The target is the bacterial endolytic peptidoglycan transglycosylase RlpA.

Target sequence: MVAISRKFQFLTFSIMLAGCSSMPADVGGNWIGFTESGQASHYADRYQNKKTASGDLYRHNQKTAAHKDLPFGSNVKVTNINNGKSVTVKINDRGPFVKGRIIDLSKSAFSSIGNVSTGLLDVKIEVIR

Starting antibody Fv, numbered sequentially along each chain: VH: QVQLVQSGAEVKKPGSSVKVSCKASGYFFNYYAISWVRQAPGQGLEWIGGINPYLDKTNYNAKFQGRVTITVDKSTTTAYMELSSLRSEDTAVYFCARAAGQAGFYFMDVWGQGTTVTVSS VL: DIQMTQSPSSLSASVGDRVTITCKASQSIDNYLAWYQQKPGKAPKFLIYADNKVASGVPDRFSGSGSGTDFTLTISSLQPEDFATYFCQQSDSSPLTFGQGTKLEIK

The predicted pose of the binder on its target:
């Protein structure tokens, strides 16, 4: 299932970050257990119904996210480290490209683990599938 | 690290074709688009077109439609731009760039070094 | 096609100056604007996207603002390495179009 040992997570992370020029397109076990910590933000209202980089339409009410590197279709557990709340999102977009920001969440995903009015959350992410 | 390495300079006669390659490394090639942009001597930047390997979709600037073909080879993580029926005004530096999109926002976050194409008789 | 018009076409400034470059779109592009820096003989370097989001690795002295049709790139305290040509680019509609550039020169 998705319960991955600490050791496996480090090995998966190291393999994925080896800097290889090309990799298979499919989401695979090579990313399961990947973790990253940083800031999350959310999509602004202006992006409702815009196409994402994967071709999906962005919808506030879907549990989706943008990540700079993860394959489209990855399922990622996002934990707010200040309150312990989590949400699982599907990666369907690219970005963010701002220093310190590791993931942009759909509005519904963000609001399920924090207050939208703060604009930013401190999170840990983990690829679970 | 993300890198785009382009093929070398070309000198071409009017009416011929040129095919420029762009070898990508350091990221999952399939999950970013590649754009092609040119810059004539002393001039600004002009978008030629791009390709999204994940969606298998090309998009061309209408100015070049019918003269340009943009393709990818996923197995070698290489993008190609071929421009036919060359004219002297096609003399330019041709750049490939990784196109990043968030919610339909396309900008070029990593650029190749450029390929000088000179069209002269 | 959306026309992007930059002002000024060229600008002379001294190290330490605050510099402002503007970009005007021929129709609303919301916040679908990016800024690039290009030094002679080099490829453009990505600076800013979504009009005001500064890319990772870009110094804090660079900022962007605006919305709709009028956009501004600001360098708060000019450094020697900032002398370059700056381009705006819209991505609201195809074809992607660039401003004509603003050449920033040392005084």
């Amino acid at each position: 299932m998705v319960a991955i040992s600490r050791k496996f997570q480090f090995l998966t992370f190291s393999i994925m970050l080896a800097g290889c020029s090309s990799m298979p397109a499919d989401v695979g076990g090579n990313w399961i257990g990947f973790t990253e910590s940083g800031q999350a933000s959310h999509y602004a209202d202006r992006y409702q119904n815009k196409k994402t980089a994967s071709g999906d339409l962005y919808r506030h009410n879907q549990k989706t996210a943008a990540h700079k590197d993860l394959p489209f279709g990855s399922n990622v557990k996002v934990t707010n480290i200040n309150n312990g709340k989590s949400v699982t999102v599907k990666i369907n977009d690219r970005g963010p490209f701002v220093k310190g920001r590791i993931i942009d969440l759909s509005k519904s995903a963000f609001s399920s683990i924090g207050n939208v009015s703060t604009g930013l959350l401190d999170v840990k992410i983990e690829v679970i599938r | 690290q993300v890198q785009l390495v382009q093929s070398g300079a070309e000198v071409k006669k009017p009416g011929s074709s040129v095919k420029v390659s762009c070898k990508a490394s350091g990221y999952f090639f399939n999950y970013y688009a590649i754009s092609w942009v040119r810059q004539a001597p002393g001039q600004g930047l002009e978008w030629i077109g791009g390709i999204n390997p994940y969606l298998d979709k090309t998009n061309y600037n209408a100015k070049f439609q019918g003269r340009v073909t943009i393709t990818v080879d996923k197995s070698t993580t290489t993008a190609y731009m071929e421009l036919s029926s060359l004219r002297s005004e096609d003399t330019a530096v041709y750049f490939c760039a990784r196109a990043a999109g968030q919610a339909g926002f396309y900008f070029m976050d990593v650029w190749g070094q450029g390929t000088t194409v000179t069209v002269s008789s | 096609d959306i026309q992007m018009t930059q002002s000024p076409s060229s600008l002379s400034a001294s190290v330490g100056d605050r510099v402002t470059i503007t970009c005007k779109a021929s129709q609303s592009i919301d916040n679908y604007l990016a800024w690039y820096q290009q030094k002679p003989g080099k490829a453009p370097k990505f600076l800013i996207y979504a009009d005001n989001k500064v890319a990772s690795g870009v110094p804090d002295r660079f900022s962007g603002s605006g919305s709709g049709t009028d956009f501004t790139l600001t360098i708060s305290s000019l450094q020697p390495e900032d002398f370059a040509t700056y381009f705006c680019q819209q991505s609201d509609s195809s074809p992607l179009t660039f401003g004509q550039g603003t050449k920033l020169e040392i005084k």

All structures and effects on binding described here are computed, not measured.

## Round 1: position 105

What does heavy-chain Phe105His do in CDR-H3?

It ranks far worse, so the starting design remains the parent. The phenylalanine has no steady target contact, and the histidine variant cannot be placed reliably on the target, so contacts cannot explain the loss.

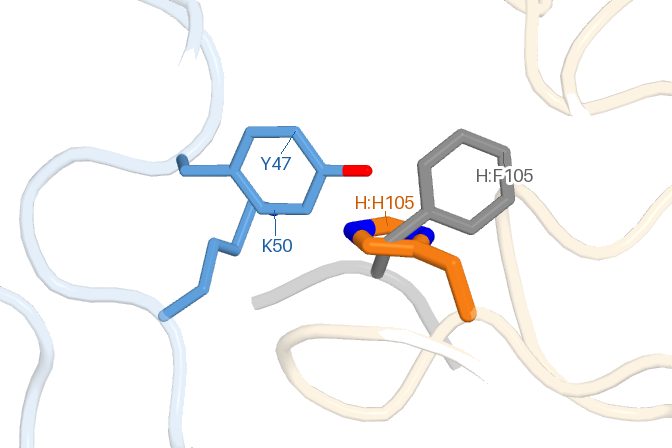
Heavy-chain Phe105His, with the old side chain in gray, the new one in orange, and target Tyr47 and Lys50 in blue. Throughout, dashed lines are the polar contacts of just the one model drawn; the text follows the consensus of the predictions, so the two can differ.

## Round 2: position 102

How does heavy-chain Gln102His fare in the same loop?

Predicted affinity is higher, and this variant becomes the parent. Glutamine lies against target Ala66, Asp93 and Arg94 and hydrogen-bonds to Asp104. Histidine instead rests against target Tyr43 and Asp104 and hydrogen-bonds to the Arg94 backbone. Its flat, polar ring probably suits a site that mixes aromatic and charged groups.

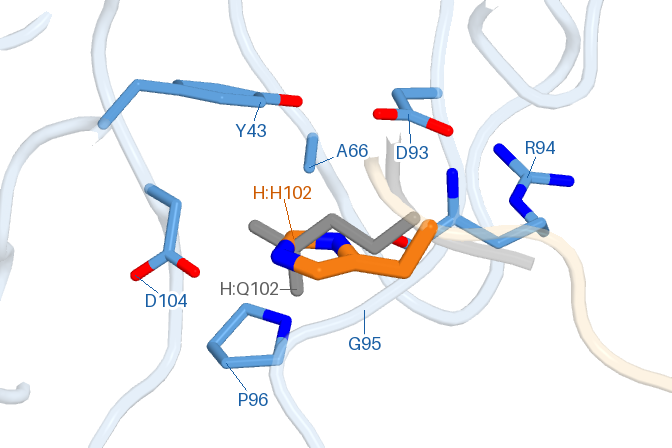
Heavy-chain Gln102His among target Tyr43, Ala66, Asp93, Arg94 and Asp104.

## Round 3: positions 28 and 101

What follows from pairing heavy-chain Phe28Leu in CDR-H1 with Gly101Ile in CDR-H3?

Predicted binding is improved, and both edits are carried forward. The parent's Phe28 touches target Asp26 and Val27, whereas leucine settles against Trp31 and Pro71, a nonpolar surface suited to it. Isoleucine trades glycine's backbone hydrogen bond with target Arg94 for contact with Ala53. This comparison alone cannot divide the credit.

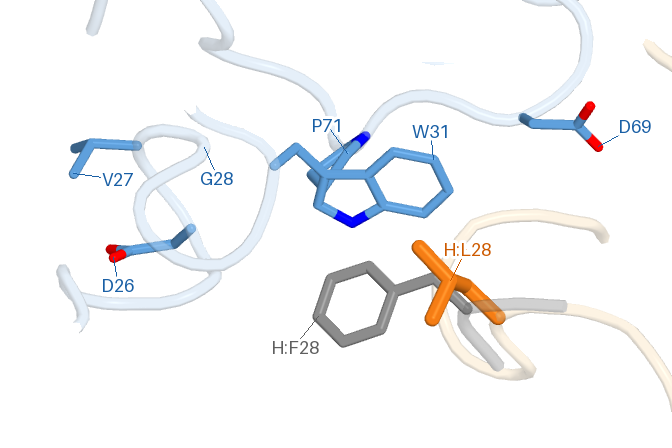
Heavy-chain Phe28Leu near target Asp26, Val27, Trp31 and Pro71.

## Round 4: position 49

What happens with light-chain Tyr49Ala, in the framework?

The edit is predicted to be tolerated, but is not kept. Alanine gives up tyrosine's contacts with target Phe97 and Val98 and its hydrogen bond to the Phe97 backbone. As the pose shifts, heavy-chain His102 loses its bond to target Arg94 and its packing with Asp104, and heavy-chain Phe105 leaves target Tyr47. New contacts may compensate: light-chain Lys53 reaches target Phe97, and light-chain Val54 forms a backbone hydrogen bond with it.

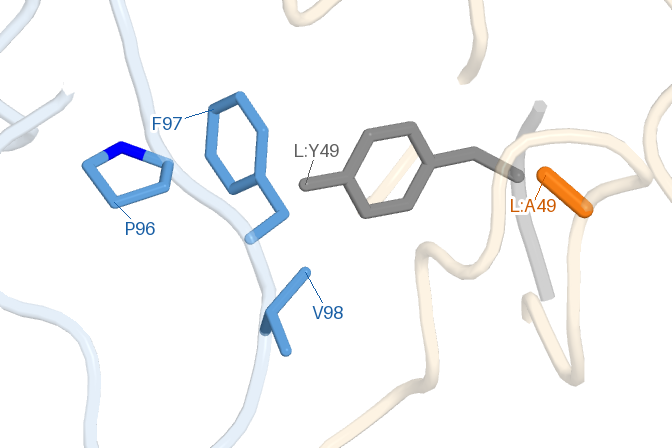
Light-chain Tyr49Ala beside target Pro96, Phe97 and Val98.

## Round 5: position 101

What does the reversion heavy-chain Ile101Gly do alone?

Predicted binding is essentially unchanged, and the parent keeps isoleucine. Glycine drops the contact with target Ala53 and recovers the backbone hydrogen bond with Arg94, apparently an even trade. This points to heavy-chain Leu28 as the main source of the round 3 gain.

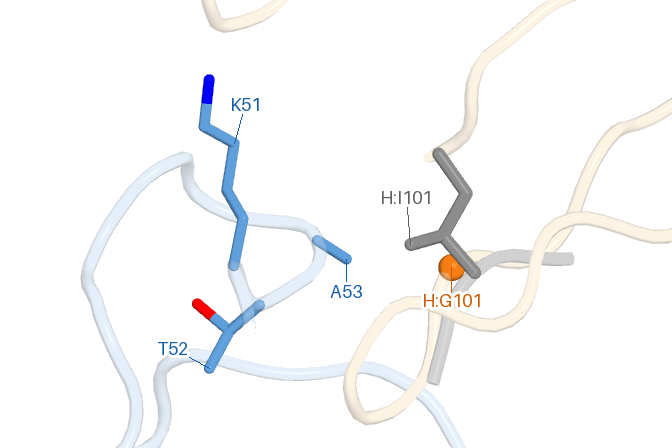
Heavy-chain Ile101Gly beside target Lys51, Thr52 and Ala53.

## Round 6: positions 28 and 101

How does heavy-chain Leu28Phe fare together with Ile101Asn?

The pair is predicted to be severely damaging and is dropped. Phenylalanine holds target Trp31 but loses Pro71, while asparagine still touches Ala53. In the shifted pose, heavy-chain His102 stops packing against target Arg94, and both heavy-chain Phe105 and light-chain Asn31 lose their interactions with target Tyr47. Undoing Leu28 probably costs something, and a polar amide beside a methyl group may cost more, but the effects are not separated.

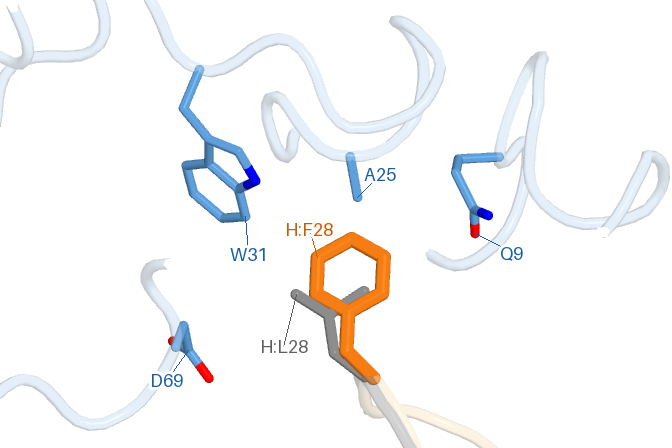
Heavy-chain Leu28Phe near target Ala25, Trp31 and Asp69, with the old binder laid onto the new pose.

## Round 7: position 105

What does heavy-chain Phe105His do in the current parent?

This time it ranks better and is carried forward. Phenylalanine now lies against target Tyr47, and histidine keeps that contact while adding a hydrogen bond that a phenyl ring cannot make. This plausibly outweighs the packing that heavy-chain His102 loses with target Arg94 as the pose moves. The contrast with round 1 suggests that the intervening edits give position 105 a different setting.

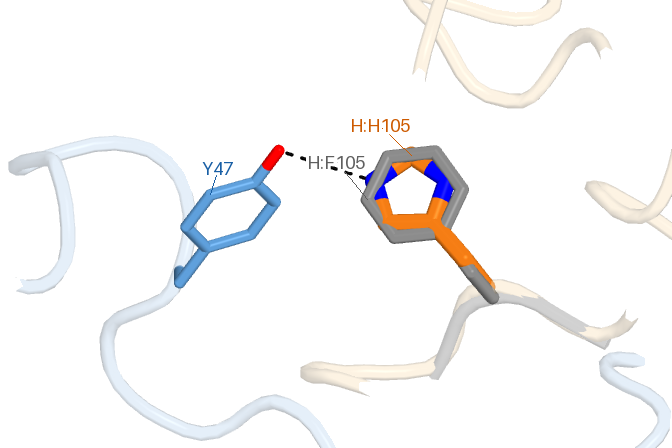
Heavy-chain Phe105His beside target Tyr47, with the old binder laid onto the new pose.

## Round 8: positions 31 and 107

What comes of heavy-chain Tyr31Ile in CDR-H1 with Phe107Tyr in CDR-H3?

Predicted affinity is much lower, so the parent stands. Tyr31 covers target Pro71 and Phe72, whereas isoleucine meets the charged Asp69 and Arg94, probably a poorer match. Either ring at 107 touches target Phe97. The pose also changes: heavy-chain His102 leans on target Arg94 and Gly95, losing Tyr43, its packing with Asp104 and its backbone hydrogen bond to Arg94. Neither edit can be blamed alone.

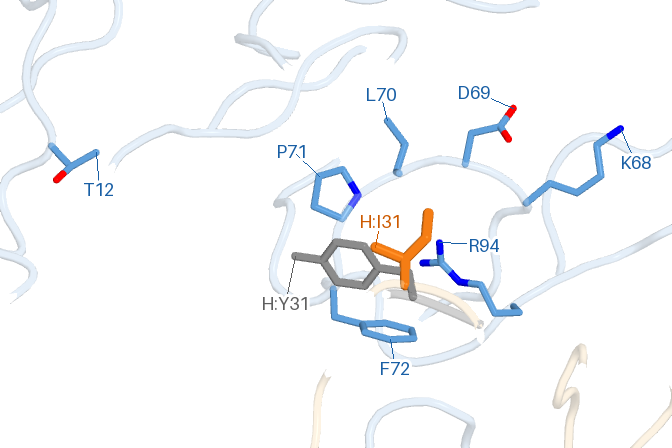
Heavy-chain Tyr31Ile among target Asp69, Pro71, Phe72 and Arg94.

## Round 9: position 106

What is the effect of heavy-chain Tyr106Ser in CDR-H3?

It ranks about level with the parent, which is retained. The pose moves, but neither residue holds a steady target contact, so this ring seems to add little to the interface.

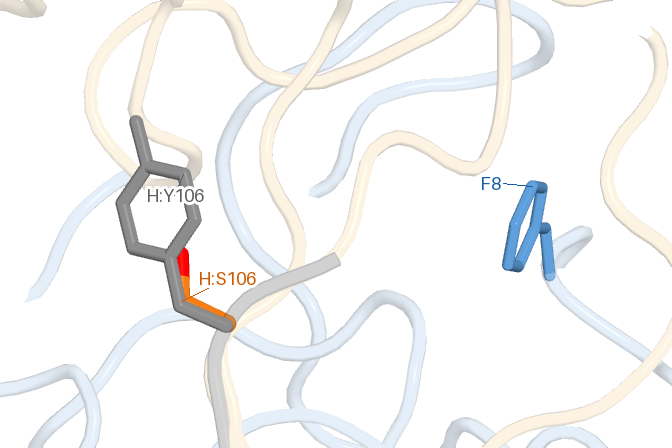
Heavy-chain Tyr106Ser with target Phe8.

## Round 10: positions 29 and 32

How does heavy-chain Phe29Leu in CDR-H1 combine with light-chain Tyr32Leu in CDR-L1?

The pair is predicted to destabilize the complex greatly and is discarded. Neither residue at heavy-chain 29 steadily touches the target, and light-chain Tyr32 only grazes target Tyr47 and Lys50, which leucine does not. With the pose altered, heavy-chain Leu28 loses target Pro71 and heavy-chain Tyr31 gains target Arg94. These changes hardly explain so large a loss; one or both rings may support loop shape.

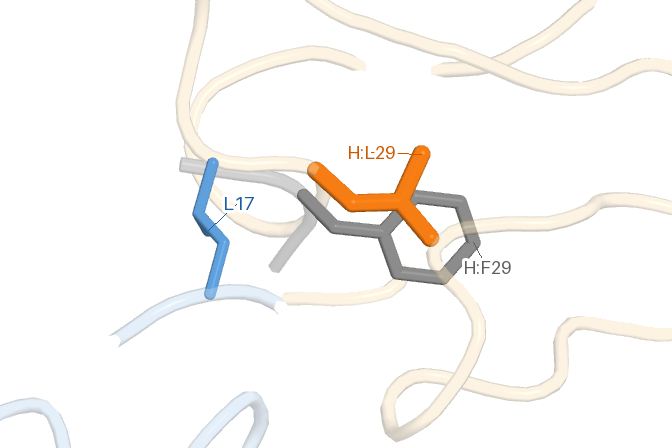
Heavy-chain Phe29Leu with target Leu17.

## Round 11: positions 32 and 52

What about heavy-chain Tyr32Phe in CDR-H1 with Asn52His in CDR-H2?

Predicted binding is reduced, and neither edit is kept. Lacking the hydroxyl, phenylalanine loses the hydrogen bond to the target Lys68 backbone; it also leaves Phe97 but keeps Arg94. Histidine gains a hydrogen bond to the target Ala53 backbone, where asparagine has no lasting contact. The losses may outweigh that gain, though paired edits and a shifted pose leave this uncertain.

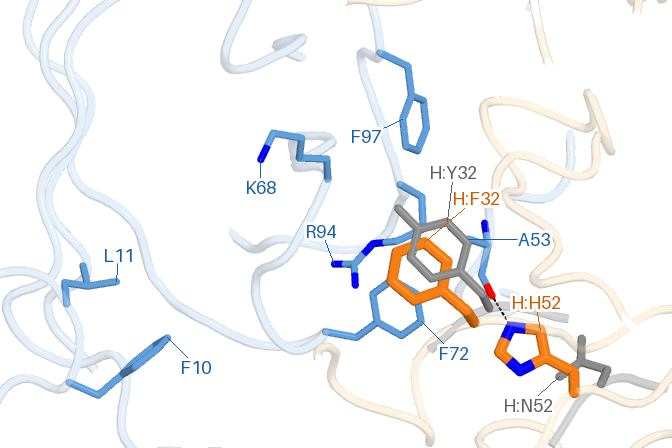
Heavy-chain Tyr32Phe and Asn52His with target Ala53, Lys68, Arg94 and Phe97.

## Round 12: positions 54 and 101

How do heavy-chain Tyr54Thr in CDR-H2 and Ile101Leu in CDR-H3 fare together?

They rank far worse, leaving the parent in place. The smaller threonine keeps target Phe72 but loses Ser54. Leucine keeps target Ala53 but lacks the backbone hydrogen bond to Arg94 that isoleucine makes in this parent. Heavy-chain His102 also moves from target Tyr43 toward Arg94 and Gly95 as the pose changes. Reduced coverage at 54, altered branching at 101, or both could be responsible.

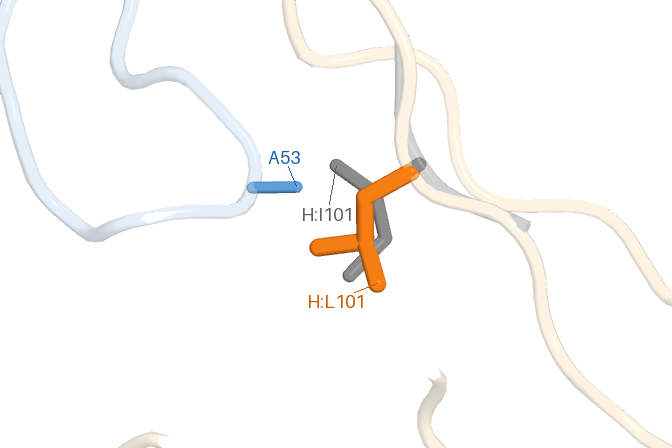
Heavy-chain Ile101Leu beside target Ala53, with the old binder laid onto the new pose.

## Round 13: position 59

What does heavy-chain Asn59His do in CDR-H2?

Predicted affinity stays about the same, and the edit is not adopted. Although the pose shifts, neither side chain engages the target consistently, which probably explains the indifference.

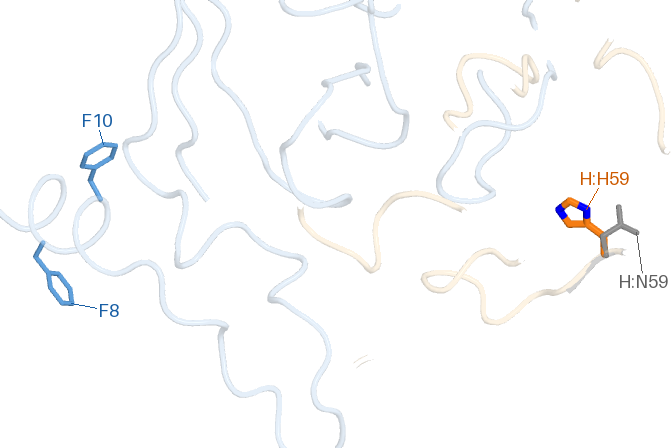
Heavy-chain Asn59His with target Phe8 and Phe10.

## Round 14: position 92

How does light-chain Asp92Ser fare in CDR-L3?

It is predicted to be tolerated, and the parent stays. The pose moves, but neither residue has a steady target partner, so the negative charge appears dispensable.

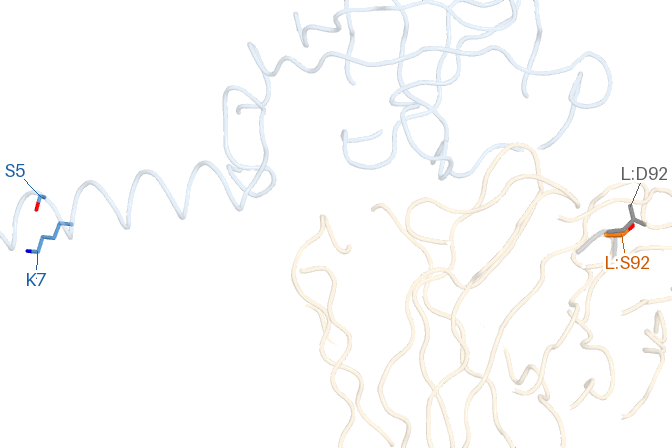
Light-chain Asp92Ser with target Ser5 and Lys7.

## Round 15: positions 27 and 94

What results from light-chain Gln27Tyr in CDR-L1 with Ser94Glu in CDR-L3?

The variant ranks about the same and is not carried forward. Neither position holds the target before or after. In the new pose, heavy-chain His102 exchanges its hydrogen bond to target Arg94 and its packing with Asp104 for packing against Arg94 and Gly95. Unlike in rounds 8 and 12, it keeps target Tyr43, hinting that this contact matters more.

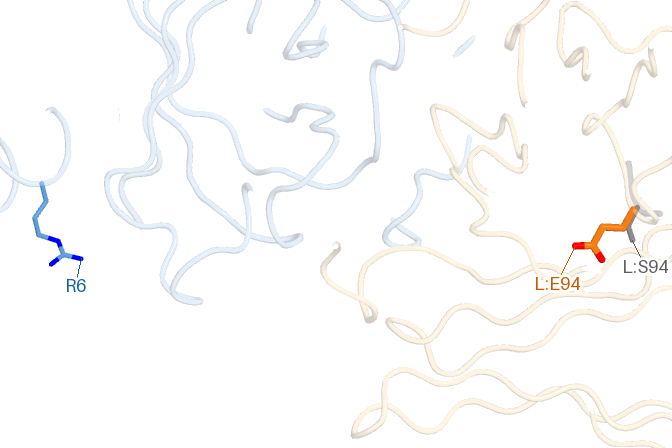
Light-chain Ser94Glu with target Arg6.

## Round 16: position 31

What does heavy-chain Tyr31Met do in CDR-H1?

Predicted binding is about unchanged, and tyrosine stays. As the pose shifts, methionine loses target Pro71 but keeps Phe72. A flexible nonpolar chain can apparently stand in for the ring, whereas the isoleucine of round 8 leaves this patch.

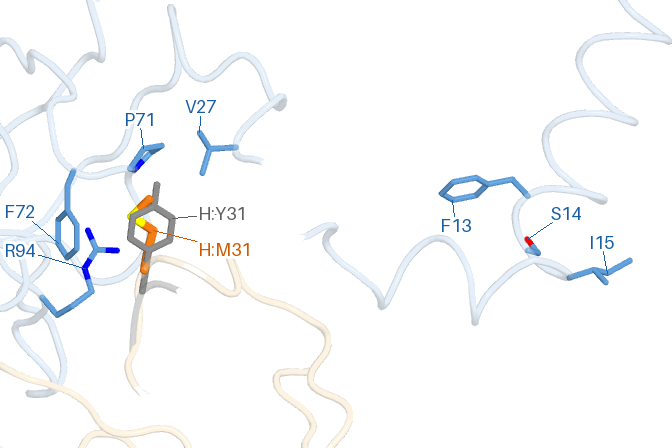
Heavy-chain Tyr31Met near target Pro71, Phe72 and Arg94.

## What the predictions favor

The best design is the round 7 variant, which ranks far better than the start and has a confidently predicted interface. It carries heavy-chain Phe28Leu, Gly101Ile, Gln102His and Phe105His.

Final sequence: VH: QVQLVQSGAEVKKPGSSVKVSCKASGYLFNYYAISWVRQAPGQGLEWIGGINPYLDKTNYNAKFQGRVTITVDKSTTTAYMELSSLRSEDTAVYFCARAAIHAGHYFMDVWGQGTTVTVSS VL: DIQMTQSPSSLSASVGDRVTITCKASQSIDNYLAWYQQKPGKAPKFLIYADNKVASGVPDRFSGSGSGTDFTLTISSLQPEDFATYFCQQSDSSPLTFGQGTKLEIK

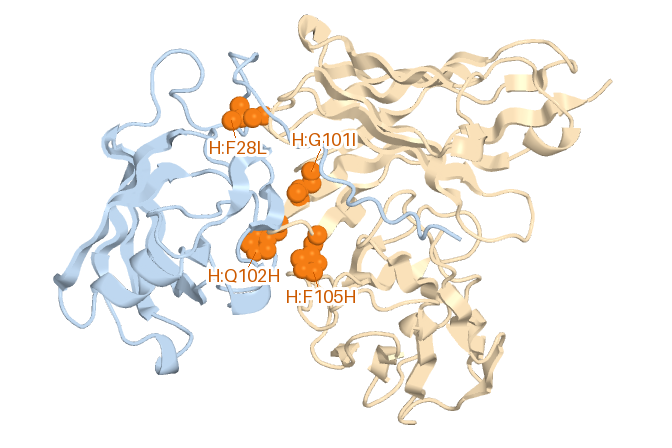
The final complex, with the target in pale blue, the binder in pale orange and the side chains that differ from the start as orange spheres.

In the heavy chain, the predictions favor rings that can also hydrogen-bond: His102 by target Tyr43, Arg94 and Asp104, and, with the earlier edits present, His105 against target Tyr47. They favor leucine at 28 against target Trp31 and Pro71, and accept tyrosine or methionine at 31 and isoleucine or glycine at 101.

The modelled interface also rests on heavy-chain Tyr32, Ala100 and Phe107 around target Phe97, heavy-chain Tyr54 on target Ser54 and Phe72, and backbone hydrogen bonds from heavy-chain Ala103 and Gly104. Light-chain Asp30 supplies a salt bridge to target Arg46, and light-chain Asn31 a hydrogen bond to target Tyr47.

The predictions argue against asparagine or leucine at heavy-chain 101, isoleucine at 31, removing the hydroxyl of heavy-chain Tyr32, and shrinking heavy-chain Phe29, heavy-chain Tyr54 or light-chain Tyr32, though each warning comes from paired edits. Edits that leave a side chain without a steady target contact bring no predicted gain.